# A nanobody against a bacterial AhpC/TSA domain-containing protein

An arginine on one of the target's strands marked this site, its long, positively charged side chain meeting several residues of the starting nanobody. The target was a bacterial alkyl hydroperoxide reductase subunit C/thiol-specific antioxidant domain-containing protein, and the binder a 124-residue VHH. All structures and outcomes here were computed, and no affinity measurement backs them.

Target sequence: MIGRQRRAGPIGSTATLVASLFVMAGTWGCAHAQQGGQPGVQEDQSLPPAGYGTLRQEDVSLQLRAPSVQIQIVPLHEGVIRLLATDTYTSLHRLVESRRSEIDDAASRWGTREPRVFMVTFFGLEPEARFTPDELVIASQSRLFRPLAIIPLSPLWNNQQLNQRETARALYVFDDGIRLLDPFTVEYVTVRTTAWEQILRVLERERTSVLARASAERNP

Starting nanobody: DVQLVESGGGLVQPGGSLRLSCAYSGSLFMILAMDWYRQAPGKERELVAGIIILTPGGADSTNYADSVKGRFTISRDSAKNTVYLQMNSLKPEDTAVYYCNALFEYGVTDYNYWGQGTQVTVSS

Folding the sequences together gives this model.
Amino acid sequence: MIGRQRRAGPIGSTATLVASLFVMAGTWGCAHAQQGGQPGVQEDQSLPPAGYGTLRQEDVSLQLRAPSVQIQIVPLHEGVIRLLATDTYTSLHRLVESRRSEIDDAASRWGTREPRVFMVTFFGLEPEARFTPDELVIASQSRLFRPLAIIPLSPLWNNQQLNQRETARALYVFDDGIRLLDPFTVEYVTVRTTAWEQILRVLERERTSVLARASAERNP
Amino acid sequence: DVQLVESGGGLVQPGGSLRLSCAYSGSLFMILAMDWYRQAPGKERELVAGIIILTPGGADSTNYADSVKGRFTISRDSAKNTVYLQMNSLKPEDTAVYYCNALFEYGVTDYNYWGQGTQVTVSS
Repeated sequence: MIGRQRRAGPIGSTATLVASLFVMAGTWGCAHAQQGGQPGVQEDQSLPPAGYGTLRQEDVSLQLRAPSVQIQIVPLHEGVIRLLATDTYTSLHRLVESRRSEIDDAASRWGTREPRVFMVTFFGLEPEARFTPDELVIASQSRLFRPLAIIPLSPLWNNQQLNQRETARALYVFDDGIRLLDPFTVEYVTVRTTAWEQILRVLERERTSVLARASAERNP
Repeated sequence: DVQLVESGGGLVQPGGSLRLSCAYSGSLFMILAMDWYRQAPGKERELVAGIIILTPGGADSTNYADSVKGRFTISRDSAKNTVYLQMNSLKPEDTAVYYCNALFEYGVTDYNYWGQGTQVTVSS
């Protein structure tokens, strides 16, 4: 019933909206190609400059608390890590580059051009804490994403067991369907976090400050 | 580089209280946990209390050895980069050198940094 009223009201009373939507979608969609169709051509121009960030790794980290492990998830996309303090950025950037061939191989196998890479750390909260690497998944845009590949960074990752205060770390490679500029949910077995929504506001503020700092250095 | 400085140790009578402090400084690395350990003469170093720093969402995650539960409280002041151990109802068995430990992440490597230790002596 509401759908019939909406169809008649919006479409009928706003013929300019329907015509504007078709005209704007056809014309304005093409006119906004740098946003919708060609962000890759201008990605470097849209990225914040490296070397001007002040954030700590914890400011961009997601956390999950399961009964026996705590999990940290850090997006390693350049649009995020360039907002970190320089030494932290450099460390994470070099980490990604040192595994670039493994990341690219995984992306190629699954037909993904710009994979979303995350550093995931499991932290043991008790003796003999077990963890299940492939139970960490991401919900974005009403789709569920499983890792395309998991690249271990810790020698004992495959043991899937930690003592208290031990860590195990890996790079998780996901499909480029995950939209880092929108809220997403990280889930592990039965626990989940939506804290990325709050982190996005921190990133937006720091991005503005980074651009201002870079501009001030060019034009003292 | 990370530096840890403990303070607050001393001599106290049984039933008394002390507050230990551990101030840390260094780069903007990820601090994963801050812990208090103790070592009495002739014994192995043991965990006394710990706090997990990786709990964005407001709630600190703390844990205690059974021998100190209800008597000791760990807390932190993130603005001062300091972790505290409030020790109440002290017993002679609490006599030990107390050490602060920071577990932090740099790149893909985790590091444990230890303070120099502070002596706590509980005797009449």

Numbering runs sequentially along each chain and follows no antibody scheme. The arginine was target R165, which formed a salt bridge with binder D35 and a hydrogen bond with framework N63, while binder A33 and I52 lay against it. Every trial mutated the binder and was compared with the parent sequence, meaning the best design up to that point.

## The R165 strand and CDR3

Trial 1, A33G/G50I, was predicted to be deleterious. A33 in CDR1 had rested against target R165, which G50 in CDR2 only grazed. The mutant could not be placed on the target with confidence, so there were no new contacts to read. Removing a methyl group and adding a branched side chain nearby may have reshaped the arginine's niche. The parent sequence was kept.

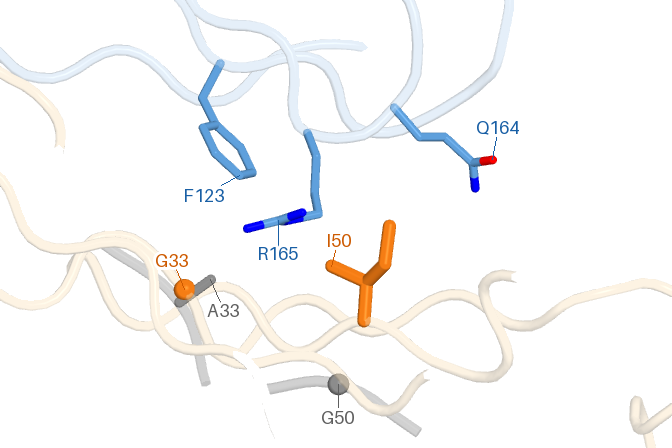
G50I and A33G near target F123, Q164 and R165, with old side chains in gray, new ones in orange and target residues in blue. Here and below, any dashes link polar atoms that lie close in one sampled model; some don't hold up in repeat predictions, and the text doesn't count them.

In trial 2, G58N/V108A was far superior by the score. Binder position 58 in CDR2 went from no steady contact to a faint one with target R65. In CDR3, alanine gave up the valine's packing on target L95 but kept the backbone hydrogen bond to target R169, and binder G107 gained a backbone hydrogen bond to target Q57. A smaller side chain may have let the loop settle better, though neither mutation was tested alone. Both entered the parent sequence.

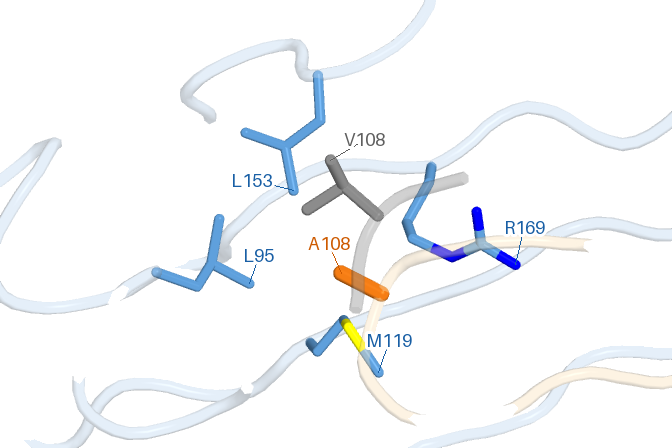
V108A beside target L95, M119, L153 and R169.

Y106H, in trial 3, was predicted to be beneficial and was carried forward. Both rings at this CDR3 position packed on the target's helical D87 and T88 and hydrogen-bonded to T88. Histidine lacked the tyrosine's additional bond to the T88 backbone, so the contacts did not explain the gain. A compact polar ring may simply have fitted the helix better.

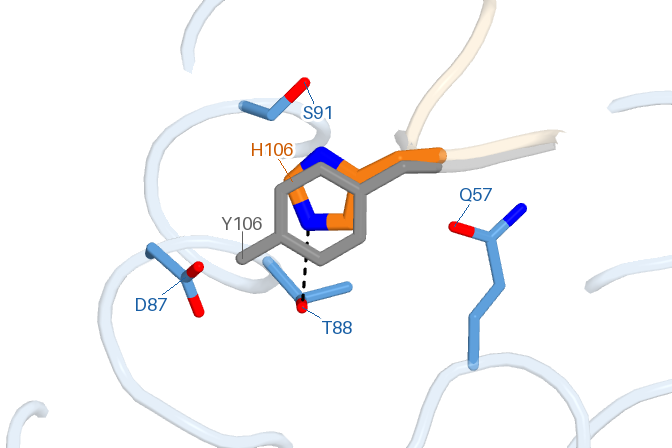
Y106H with target Q57, D87, T88 and S91.

## CDR1 and its neighbours

Trial 4 tested A33P, which was far inferior by the score and was dropped. The alanine's contact with target R165 gave way to a model with no reliable binding arrangement. Proline restricts the backbone and removes an amide hydrogen, so this stretch of CDR1 probably depended on a precise local shape.

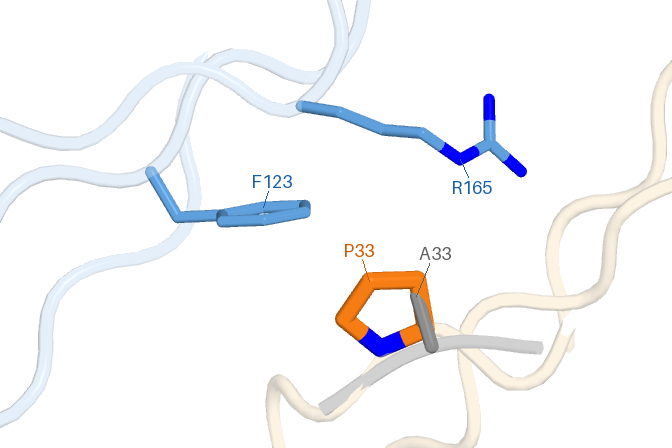
A33P next to target F123 and R165.

For M30A/M34E, trial 5, the prediction was neutral. In CDR1, A30 still touched target E58 but no longer reached Q72 as methionine had, and position 34 remained at the fringe of target R165 despite its new negative charge. Binder H106 also lost its packing on target D87. The lost contacts appeared dispensable, unless the mutations offset each other. The parent sequence stayed unchanged.

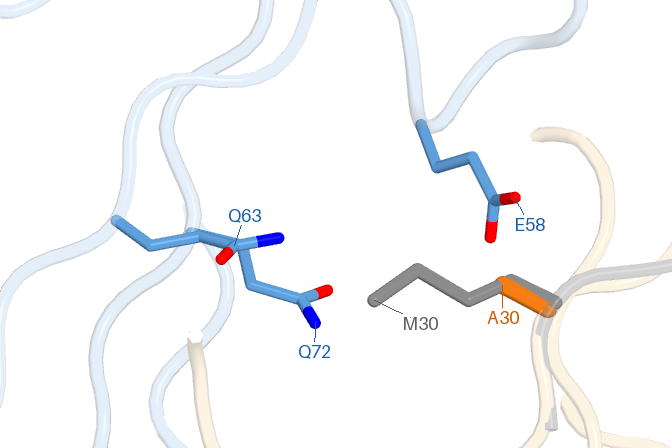
M30A with target E58, Q63 and Q72.

A33E/I52Y was predicted to be strongly deleterious in trial 6 and was discarded. Binder A33 had touched target R165, and I52 in CDR2 had packed on target F123, L125 and R165; the mutant yielded no trustworthy placement. Glutamate can pair with arginine, but both replacements were larger and may have crowded the patch. Every replacement of A33, alone or paired, had left the complex uncertain.

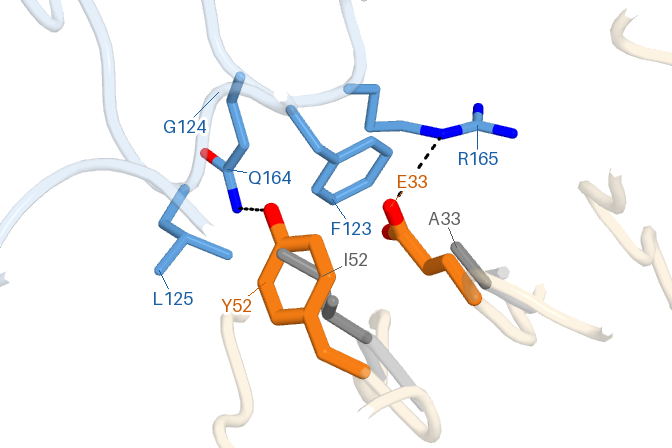
I52Y and A33E near target F123, G124, L125, Q164 and R165.

## CDR2 and CDR3 along the strands and helices

Trial 7 combined T55R/E105L and came out far superior by the score. In CDR2, R55 kept the threonine's packing on target Q63 and added a salt bridge to target E58 and a backbone hydrogen bond to Q70. In CDR3, L105 packed on target T121, giving up the glutamate's hydrogen bond to Q57 and its packing and salt bridge with R169.

The binder shifted as well. Its I53 gained a backbone hydrogen bond to target Q70, its L54 packed on target L125 and its L28 on target A85, while H106 left target D87. A new charge pair and more nonpolar contact plausibly outweighed the losses. Both mutations joined the parent sequence.

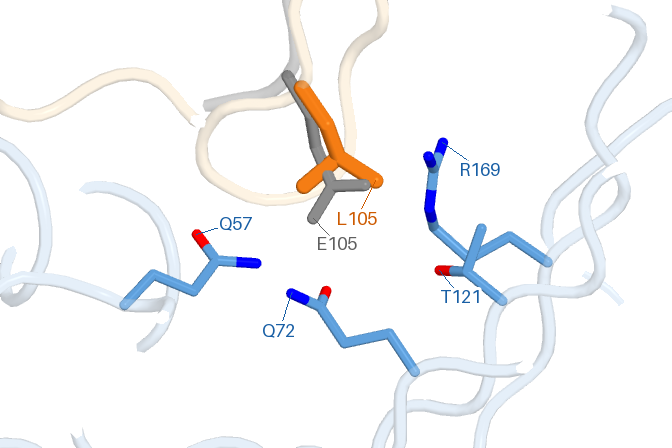
E105L among target Q57, Q72, T121 and R169.

R55N alone, in trial 8, was predicted to be highly deleterious. The short, neutral asparagine scarcely reached target Q63 and lost the links to E58 and Q70. The binder moved, and although its L54 picked up target Q70, it left L125. The backbone hydrogen bonds from binder I53 to target Q70 and binder P56 to target R65 also disappeared. Arginine's reach and charge therefore seemed to anchor the whole loop, and it was retained.

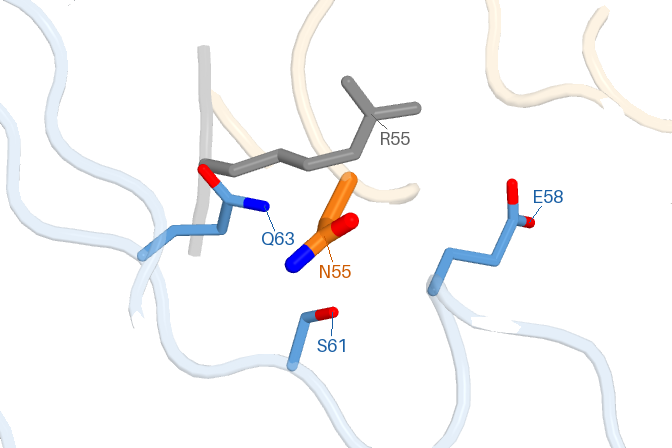
R55N with target E58, S61 and Q63, the old binder overlaid on the new pose.

By the score, trial 9's H106Y/G107N was much inferior. In CDR3, tyrosine exchanged the histidine's contacts with target T88 for a hydrogen bond to D87. N107 kept the backbone bond to target Q57, hydrogen-bonded to T88 and packed on T88 and S91. However, the binder shifted and its L28 left target A85. The added bulk may have displaced it, in keeping with the earlier preference for histidine. Neither mutation was kept.

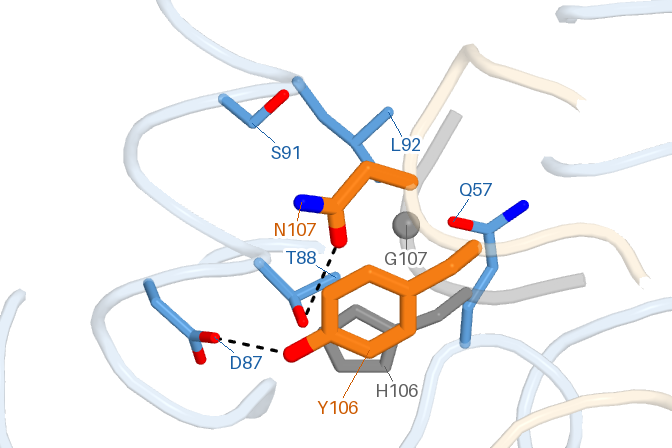
G107N and H106Y near target Q57, D87, T88, S91 and L92, the old binder overlaid on the new pose.

## The F123 patch and the CDR1 edge

Trial 10 introduced I51P/T109E, with a strongly deleterious predicted effect. Position 51 in CDR2 went from brushing target R165 to packing on Q164, while position 109 in CDR3 stayed marginal to target R169. In the shifted complex, binder Y37 hydrogen-bonded to R165 and the G50 backbone to Q164. Binder A33 moved from R165 to target F123, I52 lost F123, and L28 lost target A85. Proline may have distorted the base of CDR2, and the pair was set aside.

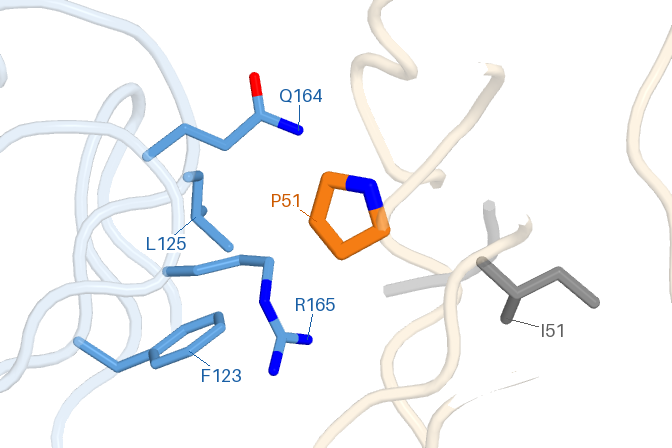
I51P with target F123, L125, Q164 and R165.

I52Y/P56S, both in CDR2, proved far inferior by the score in trial 11. Tyrosine retained target F123, L125 and R165 but lost Q164. Serine kept only target Q63, without the proline's packing on L64 or backbone hydrogen bond to R65. Binder A33 left R165, L54 traded target L125 for Q70, and R55 lost its backbone bond to Q70. A bulky ring, a looser loop or both could have been responsible. The parent sequence stood.

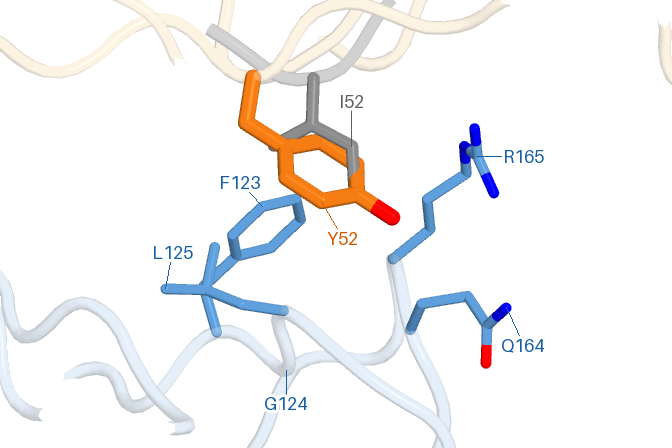
I52Y against target F123, G124, L125, Q164 and R165.

In trial 12, L32S/H106L was predicted to be very deleterious and was rejected. In CDR1, serine lost the leucine's packing on target F123 and only skimmed E58. In CDR3, leucine still packed on target T88 but had no polar group to hydrogen-bond with it. The binder shifted, separating its L28 from target A85, I52 from target Q164 and I53 from target Q70. Each mutation removed a well-matched interaction, so either could have contributed.

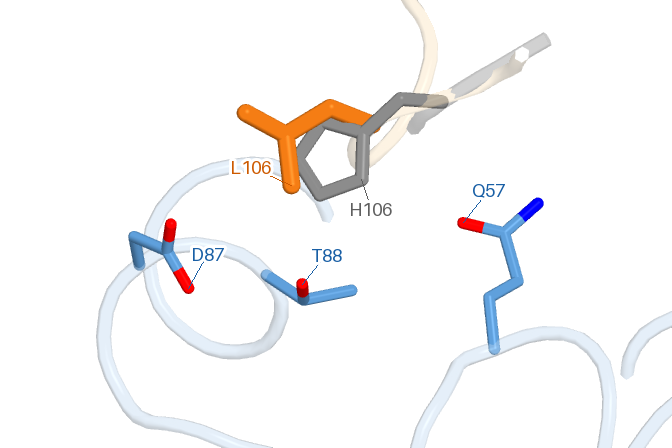
H106L beside target Q57, D87 and T88.

The CDR1 pair L28V/D35L, trial 13, was far inferior by the score and went no further. Binder L28 had packed on target A85, and D35 had formed the salt bridge with target R165. No dependable complex emerged for the mutant. Depriving the arginine of its acidic partner was a plausible cause, although the shorter valine may also have mattered.

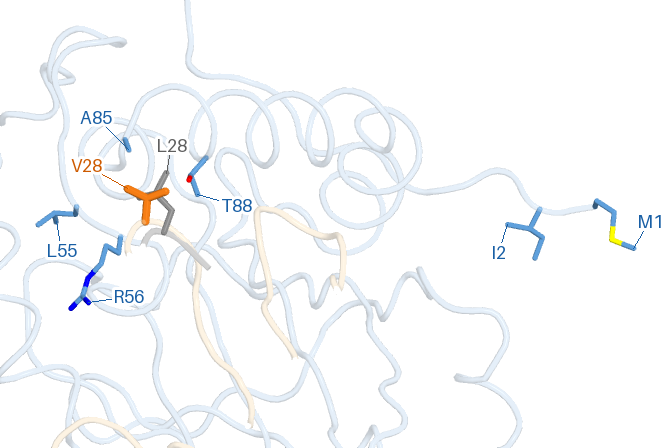
L28V near target M1, I2, L55, R56, A85 and T88.

## The CDR2 tip and target Q63 to Q70

Trial 14, S27N/R55M, was predicted to be severely deleterious. Position 27 in CDR1 hardly met target R56 in either form. M55 in CDR2 packed on target Q63 but lost the E58 salt bridge and the backbone bond to Q70. Binder I53 also lost target Q70, L54 lost target L125, and P56 lost target Q63. Together with R55N, this suggested that length could not substitute for positive charge. The parent sequence was unchanged.

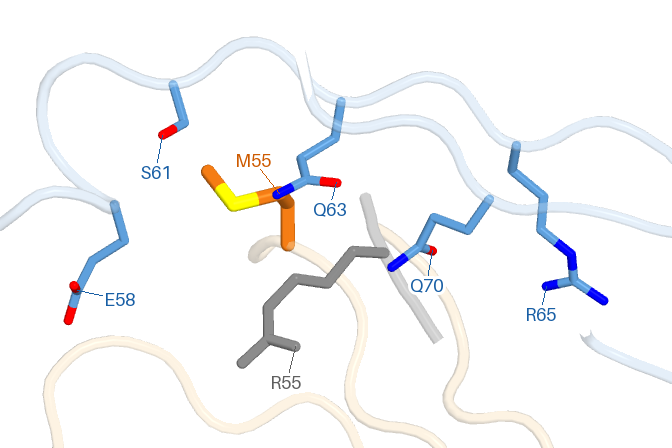
R55M with target E58, S61, Q63, R65 and Q70.

M30Q/P56I was inferior by the score in trial 15. Q30 in CDR1 stayed on target E58 and added a hydrogen bond to Q72. I56 in CDR2 packed on target Q63, L64 and R65 but lacked the proline's backbone bond to R65. Binder I53 lost its bond to target Q70, and R55 its salt bridge with target E58. Nonpolar bulk apparently could not replace proline's hold on the loop's shape, and neither mutation was adopted.

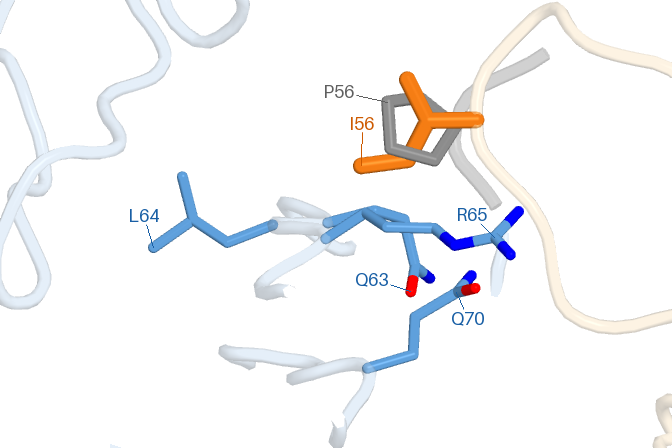
P56I along target Q63, L64, R65 and Q70.

For trial 16, the CDR2 pair I53T/P56A, the predicted effect was strongly deleterious. T53 preserved the backbone bond to target Q70, but A56 lost target Q63, L64 and R65 and only glanced off E58. As the binder shifted, its L54 moved from R65 to Q63, its S61 hydrogen-bonded to R65, and H106 touched target D87. Binder L28 left target A85 and I52 left target Q164. Proline again seemed to organize the loop, though it was never replaced alone. The pair was not retained.

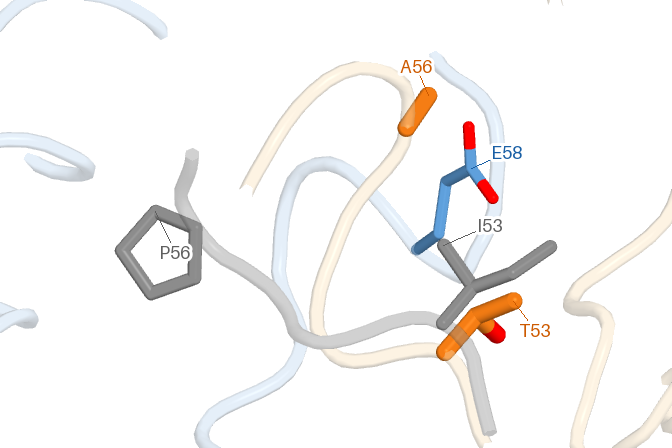
P56A and I53T with target E58, the old binder overlaid on the new pose.

## What the target asks of a binder

The best design was the parent sequence from trial 7, carrying T55R/G58N/E105L/Y106H/V108A. It was far superior to the start by the score, and its interface was modelled with confidence.

Final nanobody: DVQLVESGGGLVQPGGSLRLSCAYSGSLFMILAMDWYRQAPGKERELVAGIIILRPGNADSTNYADSVKGRFTISRDSAKNTVYLQMNSLKPEDTAVYYCNALFLHGATDYNYWGQGTQVTVSS

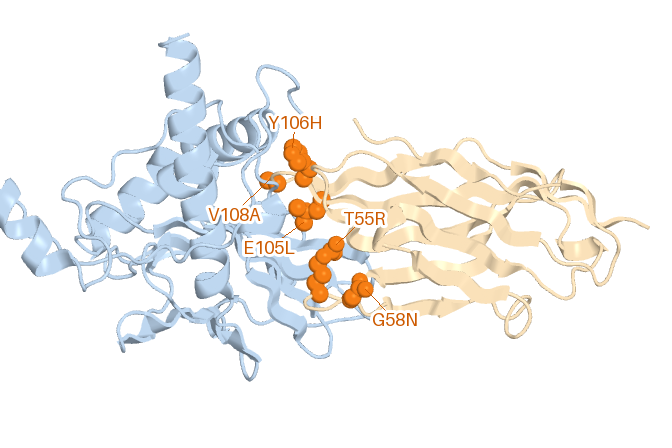
The whole final complex, with the target in pale blue, the binder in pale orange and side chains differing from the start as orange spheres.

The predictions favored surrounding target R165 with an acidic D35, a small A33 and a polar N63, and covering target F123 with the aliphatic L32, I52 and L103. In CDR2 they favored arginine at 55 to pair with target E58, a rigid proline at 56, and backbone hydrogen bonds to target R65 and Q70. In CDR3 they favored histidine at 106 against target T88. The best design also placed L105 on target T121, used small residues at 107 and 108 for backbone bonds to target Q57 and R169, and paired the untested D110 with R169.

The predictions disfavored proline at binder position 33 and loss of the positive charge at 55. On the evidence of paired mutations, they also argued against tyrosine at 52, proline at 51, added bulk at 107, and removal of binder L32, D35 or P56. New contacts generally failed to help when they came at the expense of CDR2's fit along the target's strands.